# Side-chain swaps in a minibinder against a Vibrio Hpt domain-containing protein

Target, an Hpt domain-containing protein from Vibrio: MSNTEFPILDQNVVDQVVSDTGIEILPLLIDSYLDESKIRLGNIAQAVESKDGETLEFEVHTLGSTSLAIGVEALGRLSRQIEHLCLEGKHDEAFALYPQVSELAERSHSALQTLKQGL

Starting binder, 90 residues: NKYEELEKAFKKVKKEAKKYNKNYKRIQKLGIWFQLLSDVYEKLSKIAGDNKELLKTLKLLIKAQEKLIKKMIKTVKEDAKKDKKGKKKN

The site is a helical face of the target. It combines nonpolar V17, I25, L28, L29 and A69 with polar Q16, S32, S65 and T66 and acidic D20, E24, D35 and E36. The binder meets it with helices 2 and 3. All structures and outcomes here are computed predictions, and none comes from an experiment.

## K to R at position 29

This helix 2 swap is level with the starting design by the score. Binder K29 hydrogen-bonds to target Q16 and rests against A69. R29 does both and also reaches target V13, to no evident benefit.

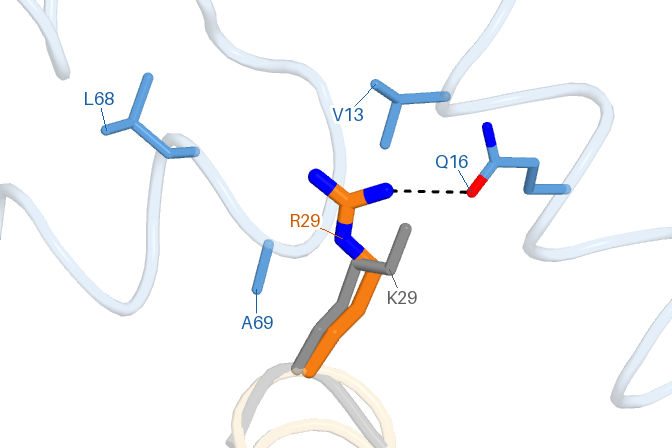
K to R at position 29 near target V13, Q16 and A69, with the old side chain gray, the new one orange and the target's residues blue. The close-ups each come from a single predicted structure, whose polar contacts are dashed; the text goes by what most predictions agree on, which may be fewer bonds.

## K to H at position 29

With H here, the variant is superior by the score and becomes the running best. Binder H29 keeps the contact with target A69 but gives up the hydrogen bond to Q16, so that bond appears dispensable. A compact ring may suit this spot better than a long, flexible cation.

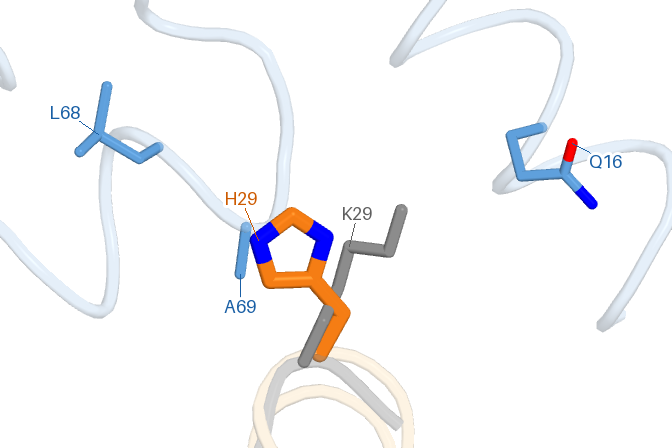
K to H at position 29, beside target Q16, L68 and A69.

## R to Y at position 26

The score does not separate this variant from the running best, which keeps R26. On binder helix 2, a salt bridge to target D20 gives way to a hydrogen bond and packing against the same residue, apparently an even trade.

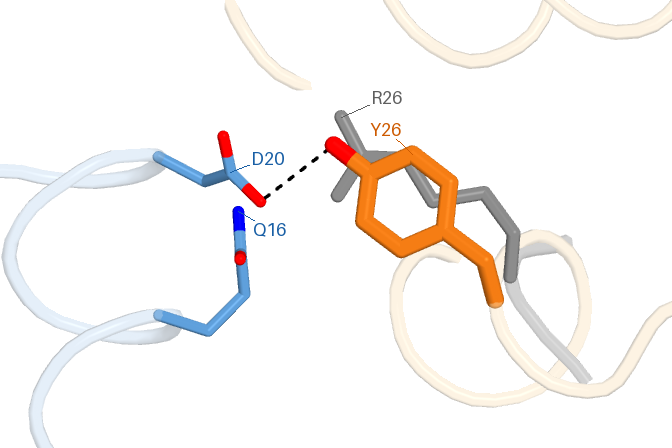
R to Y at position 26, with target Q16 and D20.

## D to E at position 39, A to L at 64, K to A at 67

Together these swaps are far inferior by the score, and the variant cannot be placed reliably on the target. In the running best, binder D39 lies near the like-charged target E36, A64 sits against target I25, and K67 grazes target S19 and D20. Leucine may overfill the space at 64, but no swap is tested alone.

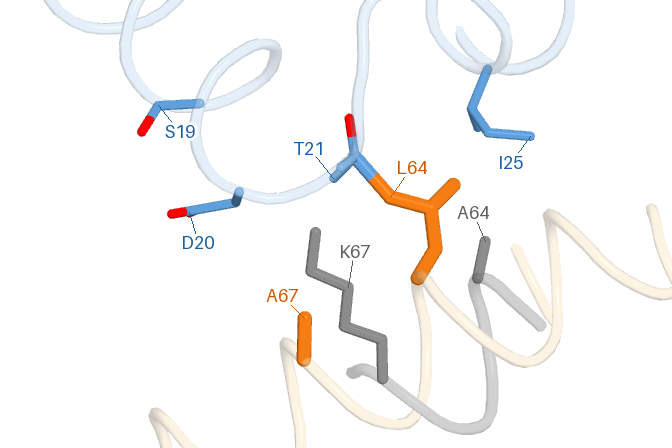
A to L at position 64 and K to A at 67, near target S19, D20, T21 and I25.

## L to W at position 37, L to V at 60, K to S at 67

This variant is far inferior by the score, and its binding mode is uncertain. Beforehand, binder L37 lies against target I25 and L29, L60 meets target E24, and K67 is peripheral. A bulky indole might not fit where L37 does, though the other swaps could also contribute.

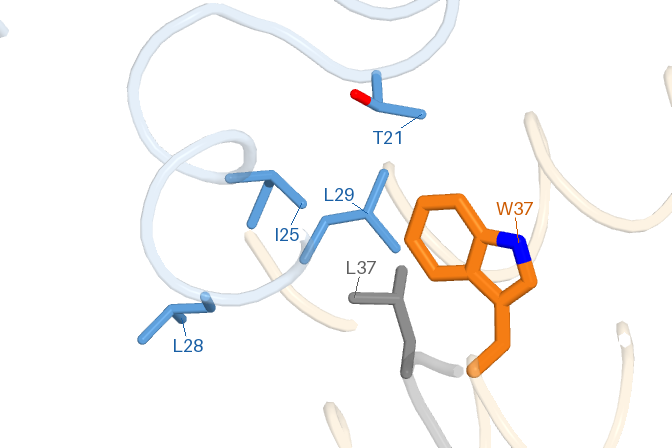
L to W at position 37, among target T21, I25, L28 and L29.

## L to Q at position 30, D to V at 39, L to Y at 61

By the score, the combination is far inferior, with no dependable arrangement of the two chains. Binder L30 only brushes target D20, and D39 neighbors target E36, whereas L61 makes a nonpolar contact with target L28. Tyrosine could crowd that contact, but this is conjecture.

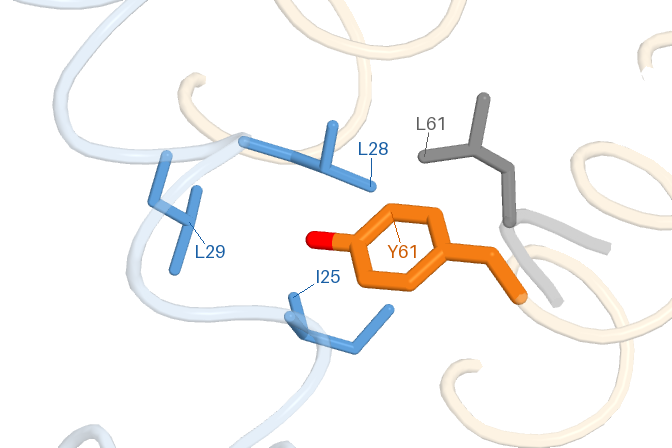
L to Y at position 61, with the variant laid onto the earlier design's pose near target I25, L28 and L29.

## K to F at position 67

This single swap on helix 3 is far inferior by the score. Binder K67 hardly reaches target S19 and D20, while F67 presses against D20, and binder L36 loses target T66. A nonpolar ring is a poor partner for a carboxylate and may also shift the binder.

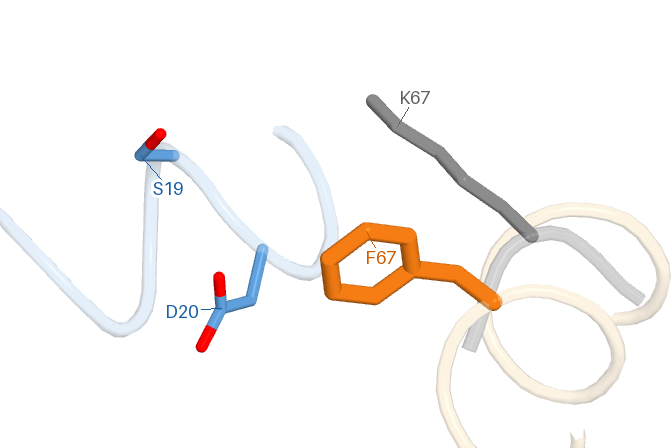
K to F at position 67, next to target S19 and D20.

## R to Y at position 26, I to E at 32, K to I at 71

The variant is far inferior to the running best by the score. Binder positions 26 and 71 both lose their salt bridges to target D20. Binder I32 had covered target S65, T66 and A69, whereas E32 meets target T62 and approaches the acidic E36. Y26 is neutral alone, so the likelier causes are the misplaced charge or the combined retreat from D20.

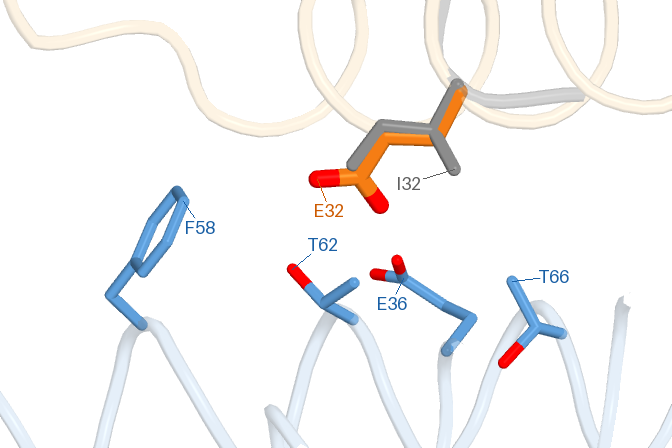
I to E at position 32, with the old binder laid onto the new pose beside target E36, T62 and T66.

## H to W at position 29, W to K at 33, L to V at 37

These swaps give a variant that is inferior by the score. Binder W33 had spread over target Q16, V17, D20, T21 and A69 and hydrogen-bonded to the A69 backbone. K33 retains only V17 and D20, forming a salt bridge with the latter. Binder W29 adds target L68, but V37 falls short of target I25 and L29, and binder L36 loses target L29 and S32. Small gains nearby probably cannot replace this central packing.

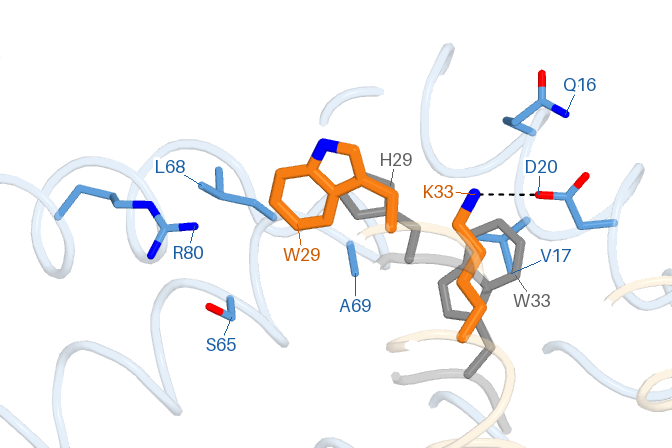
W to K at position 33 and H to W at 29, near target Q16, V17, D20, L68 and A69.

## L to I at position 36, D to L at 39, V to Q at 40

The score places this variant far below the running best. Binder I36 keeps target L29, S32 and T66 but loses the backbone hydrogen bond to S32. Binder L39 lies against target E36, and Q40 meets target S32 as valine did. Contacts also shift elsewhere, with binder W33 leaving target Q16 and L37 trading target I25 for L28. The helix may be seated differently, though no single swap can be blamed.

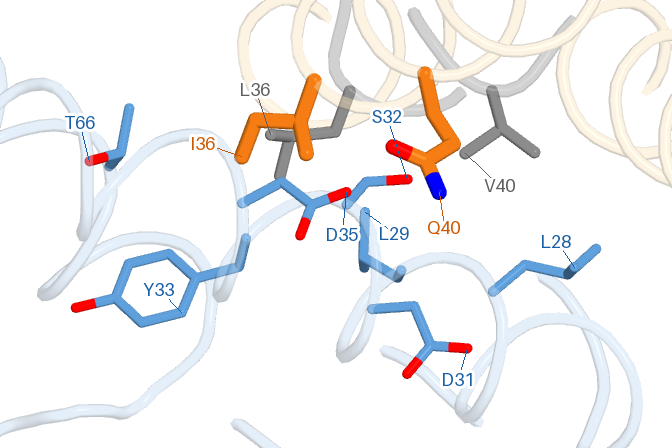
L to I at position 36 and V to Q at 40, around target L28, L29, S32 and T66.

## D to S at position 39

Serine leaves the score essentially unchanged, and D39 stays. The swap removes a binder acid from beside target E36, leaving only a faint contact with target S32. That repulsion seems to cost little.

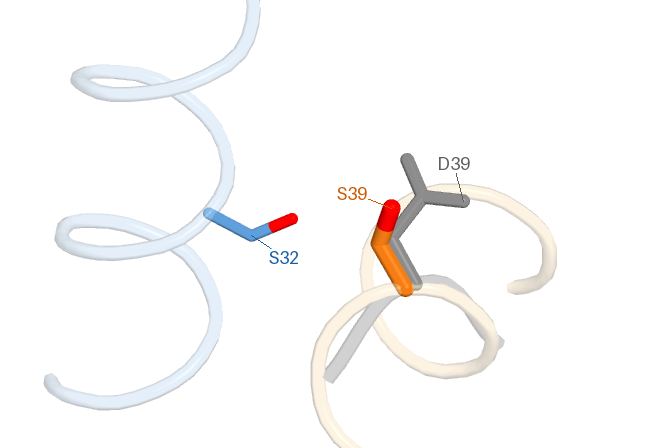
D to S at position 39, near target S32.

## K to L at position 71

This variant ties by the score and is not carried forward. Binder L71 still lies against target D20 but cannot form the lysine's salt bridge. Binder K67 gains a hydrogen bond to the D20 backbone, which may compensate.

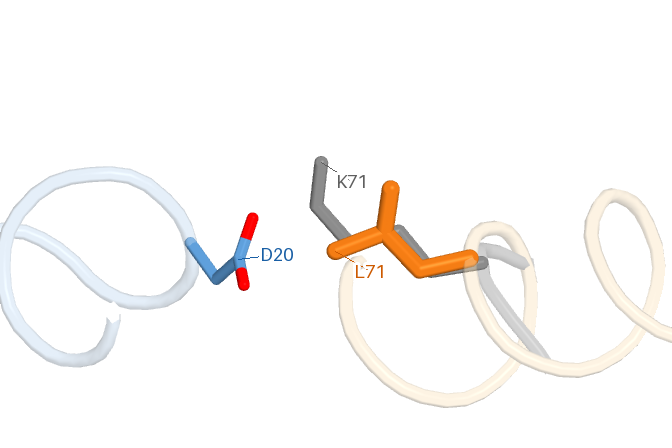
K to L at position 71, beside target D20.

## K to A at position 22, L to Q at 55, Q to L at 65

The variant is superior by the score, and all three swaps enter the running best. Binder position 22 is in a loop, and 55 and 65 are on helix 3. None touches the target consistently before or after, so the contacts do not explain the gain. An effect on the binder's own fold is possible.

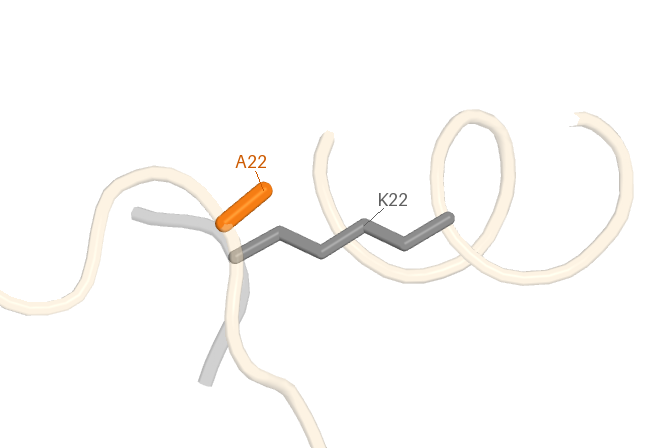
K to A at position 22, with no target residue close enough to draw.

## R to Y at position 26, with A22, Q55 and L65 in place

By the score, this is a draw with the running best, so R26 remains. Binder Y26 again replaces the salt bridge to target D20 with a hydrogen bond and packing, while binder W33 picks up target L29. Either side chain appears to serve D20.

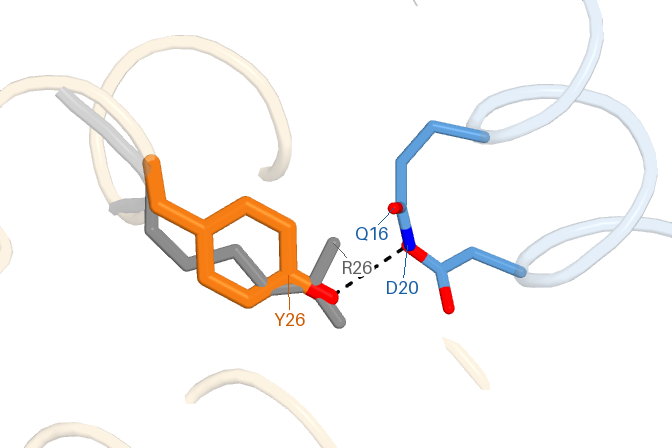
R to Y at position 26 in this background, with target Q16 and D20.

## D to E at position 39, V to A at 40, L to I at 60

The score is about the same, and the swaps are set aside. Binder E39 remains near target E36, A40 almost loses target S32, and I60 keeps target I25 while releasing E24. These contacts seem to tolerate modest changes.

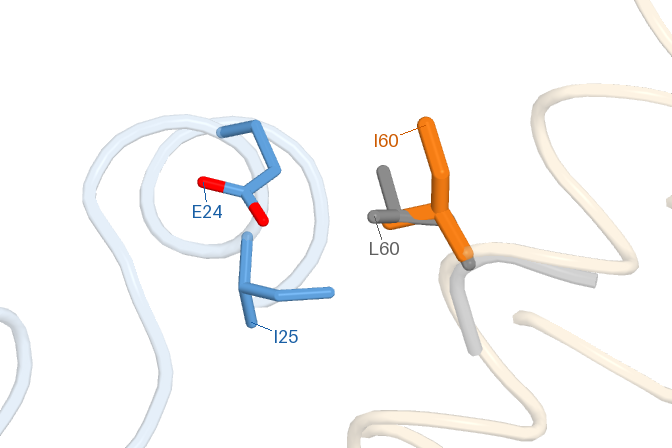
L to I at position 60, near target E24 and I25.

## I to P at position 32

Proline makes the variant far inferior by the score. Binder P32 keeps target T66 and A69 but loses S65. Elsewhere, binder R26 loses its salt bridge to target D20 and L60 leaves target E24, while binder W33 and L36 gain target L29 and Y33, respectively. Proline lacks the amide hydrogen a helix needs, so it probably distorts helix 2.

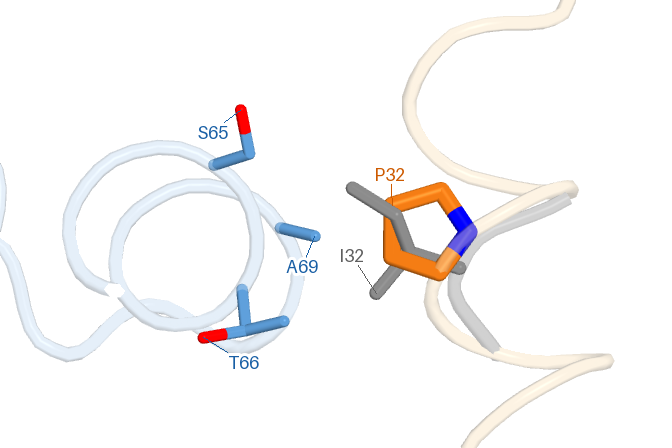
I to P at position 32, against target S65, T66 and A69.

## L to Y at position 30, L to A at 36, L to Y at 60

This set is inferior by the score. Binder L36 had contacted target L29, S32, E36 and T66, with a backbone hydrogen bond to S32, but A36 only skims L29 and S32. Binder Y30 gains target D20, Y60 keeps target E24 without I25, and binder R26 and K43 lose their salt bridges. The gap at 36 is a plausible cause, though it is not isolated.

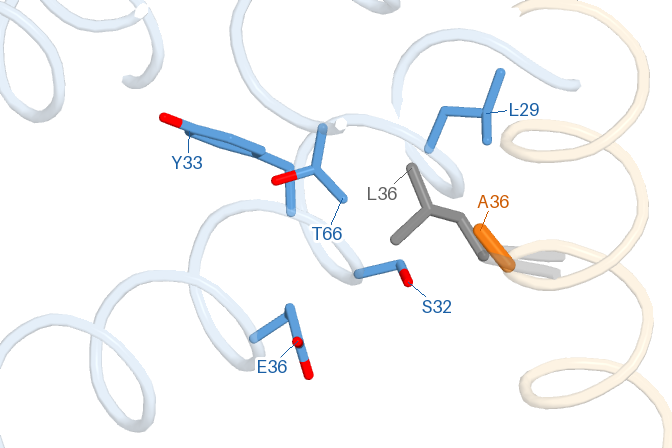
L to A at position 36, facing target L29, S32, E36 and T66.

## L to K at position 36, K to H at 43, K to E at 71

By the score, the variant is far inferior. Binder K36 forms a salt bridge with target E36 and keeps T66, but abandons L29 and S32. Binder H43 loses the salt bridge to target D35, and E71 puts an acid beside target D20. Lost packing and repulsion together probably outweigh the new ion pair.

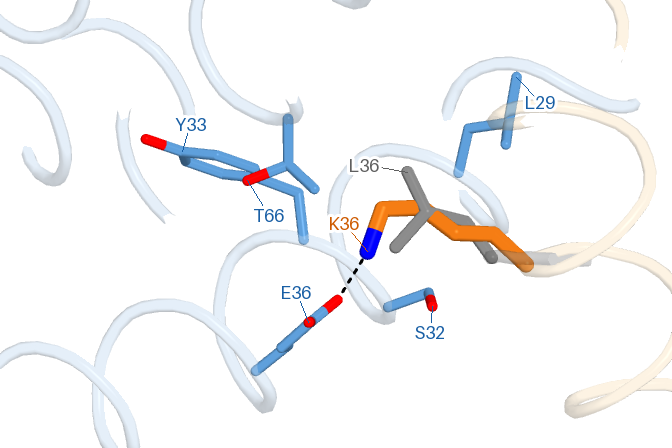
L to K at position 36, among target L29, S32, E36 and T66.

## What the target wants from a binder

The best design overall carries H29, A22, Q55 and L65. It is far superior to the start by the score, and its interface is predicted with confidence.

Final binder: NKYEELEKAFKKVKKEAKKYNANYKRIQHLGIWFQLLSDVYEKLSKIAGDNKELQKTLKLLIKALEKLIKKMIKTVKEDAKKDKKGKKKN

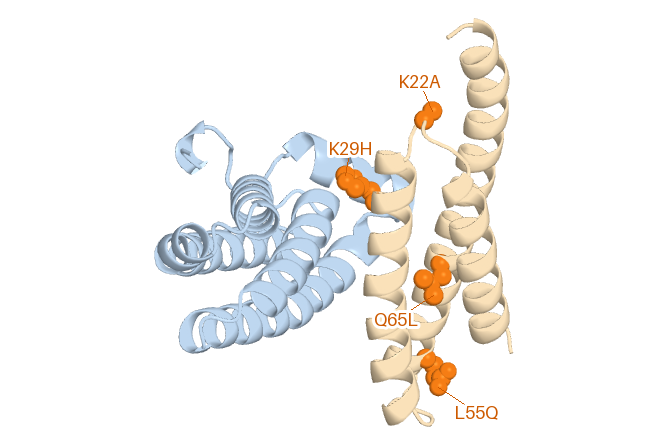
The final complex, with the target pale blue, the binder pale orange and side chains that differ from the start as orange spheres.

The predictions favor a nonpolar center on an unbroken binder helix 2. I32 covers target S65, T66 and A69, while W33 spans target Q16, V17, D20 and A69. L36 and L37 meet target L29 and its neighbors. On helix 3, binder T57 and L61 contact target L28, and L60 and A64 contact target I25. Much of the support for these side chains comes from combined swaps, so their individual importance is uncertain.

At the edges, the predictions favor H over K or R at binder position 29. Binder R26 and K71 pair with target D20, and K43 with target D35, although Y at 26 or L at 71 is tolerated singly. Position 39 also accepts S.

The clearest things to avoid are P at binder position 32 and F at 67. More tentatively, the predictions disfavor replacing W33 or L36, adding bulk at 37, 61 or 64, and placing acids at 32 or 71, close to the target's own.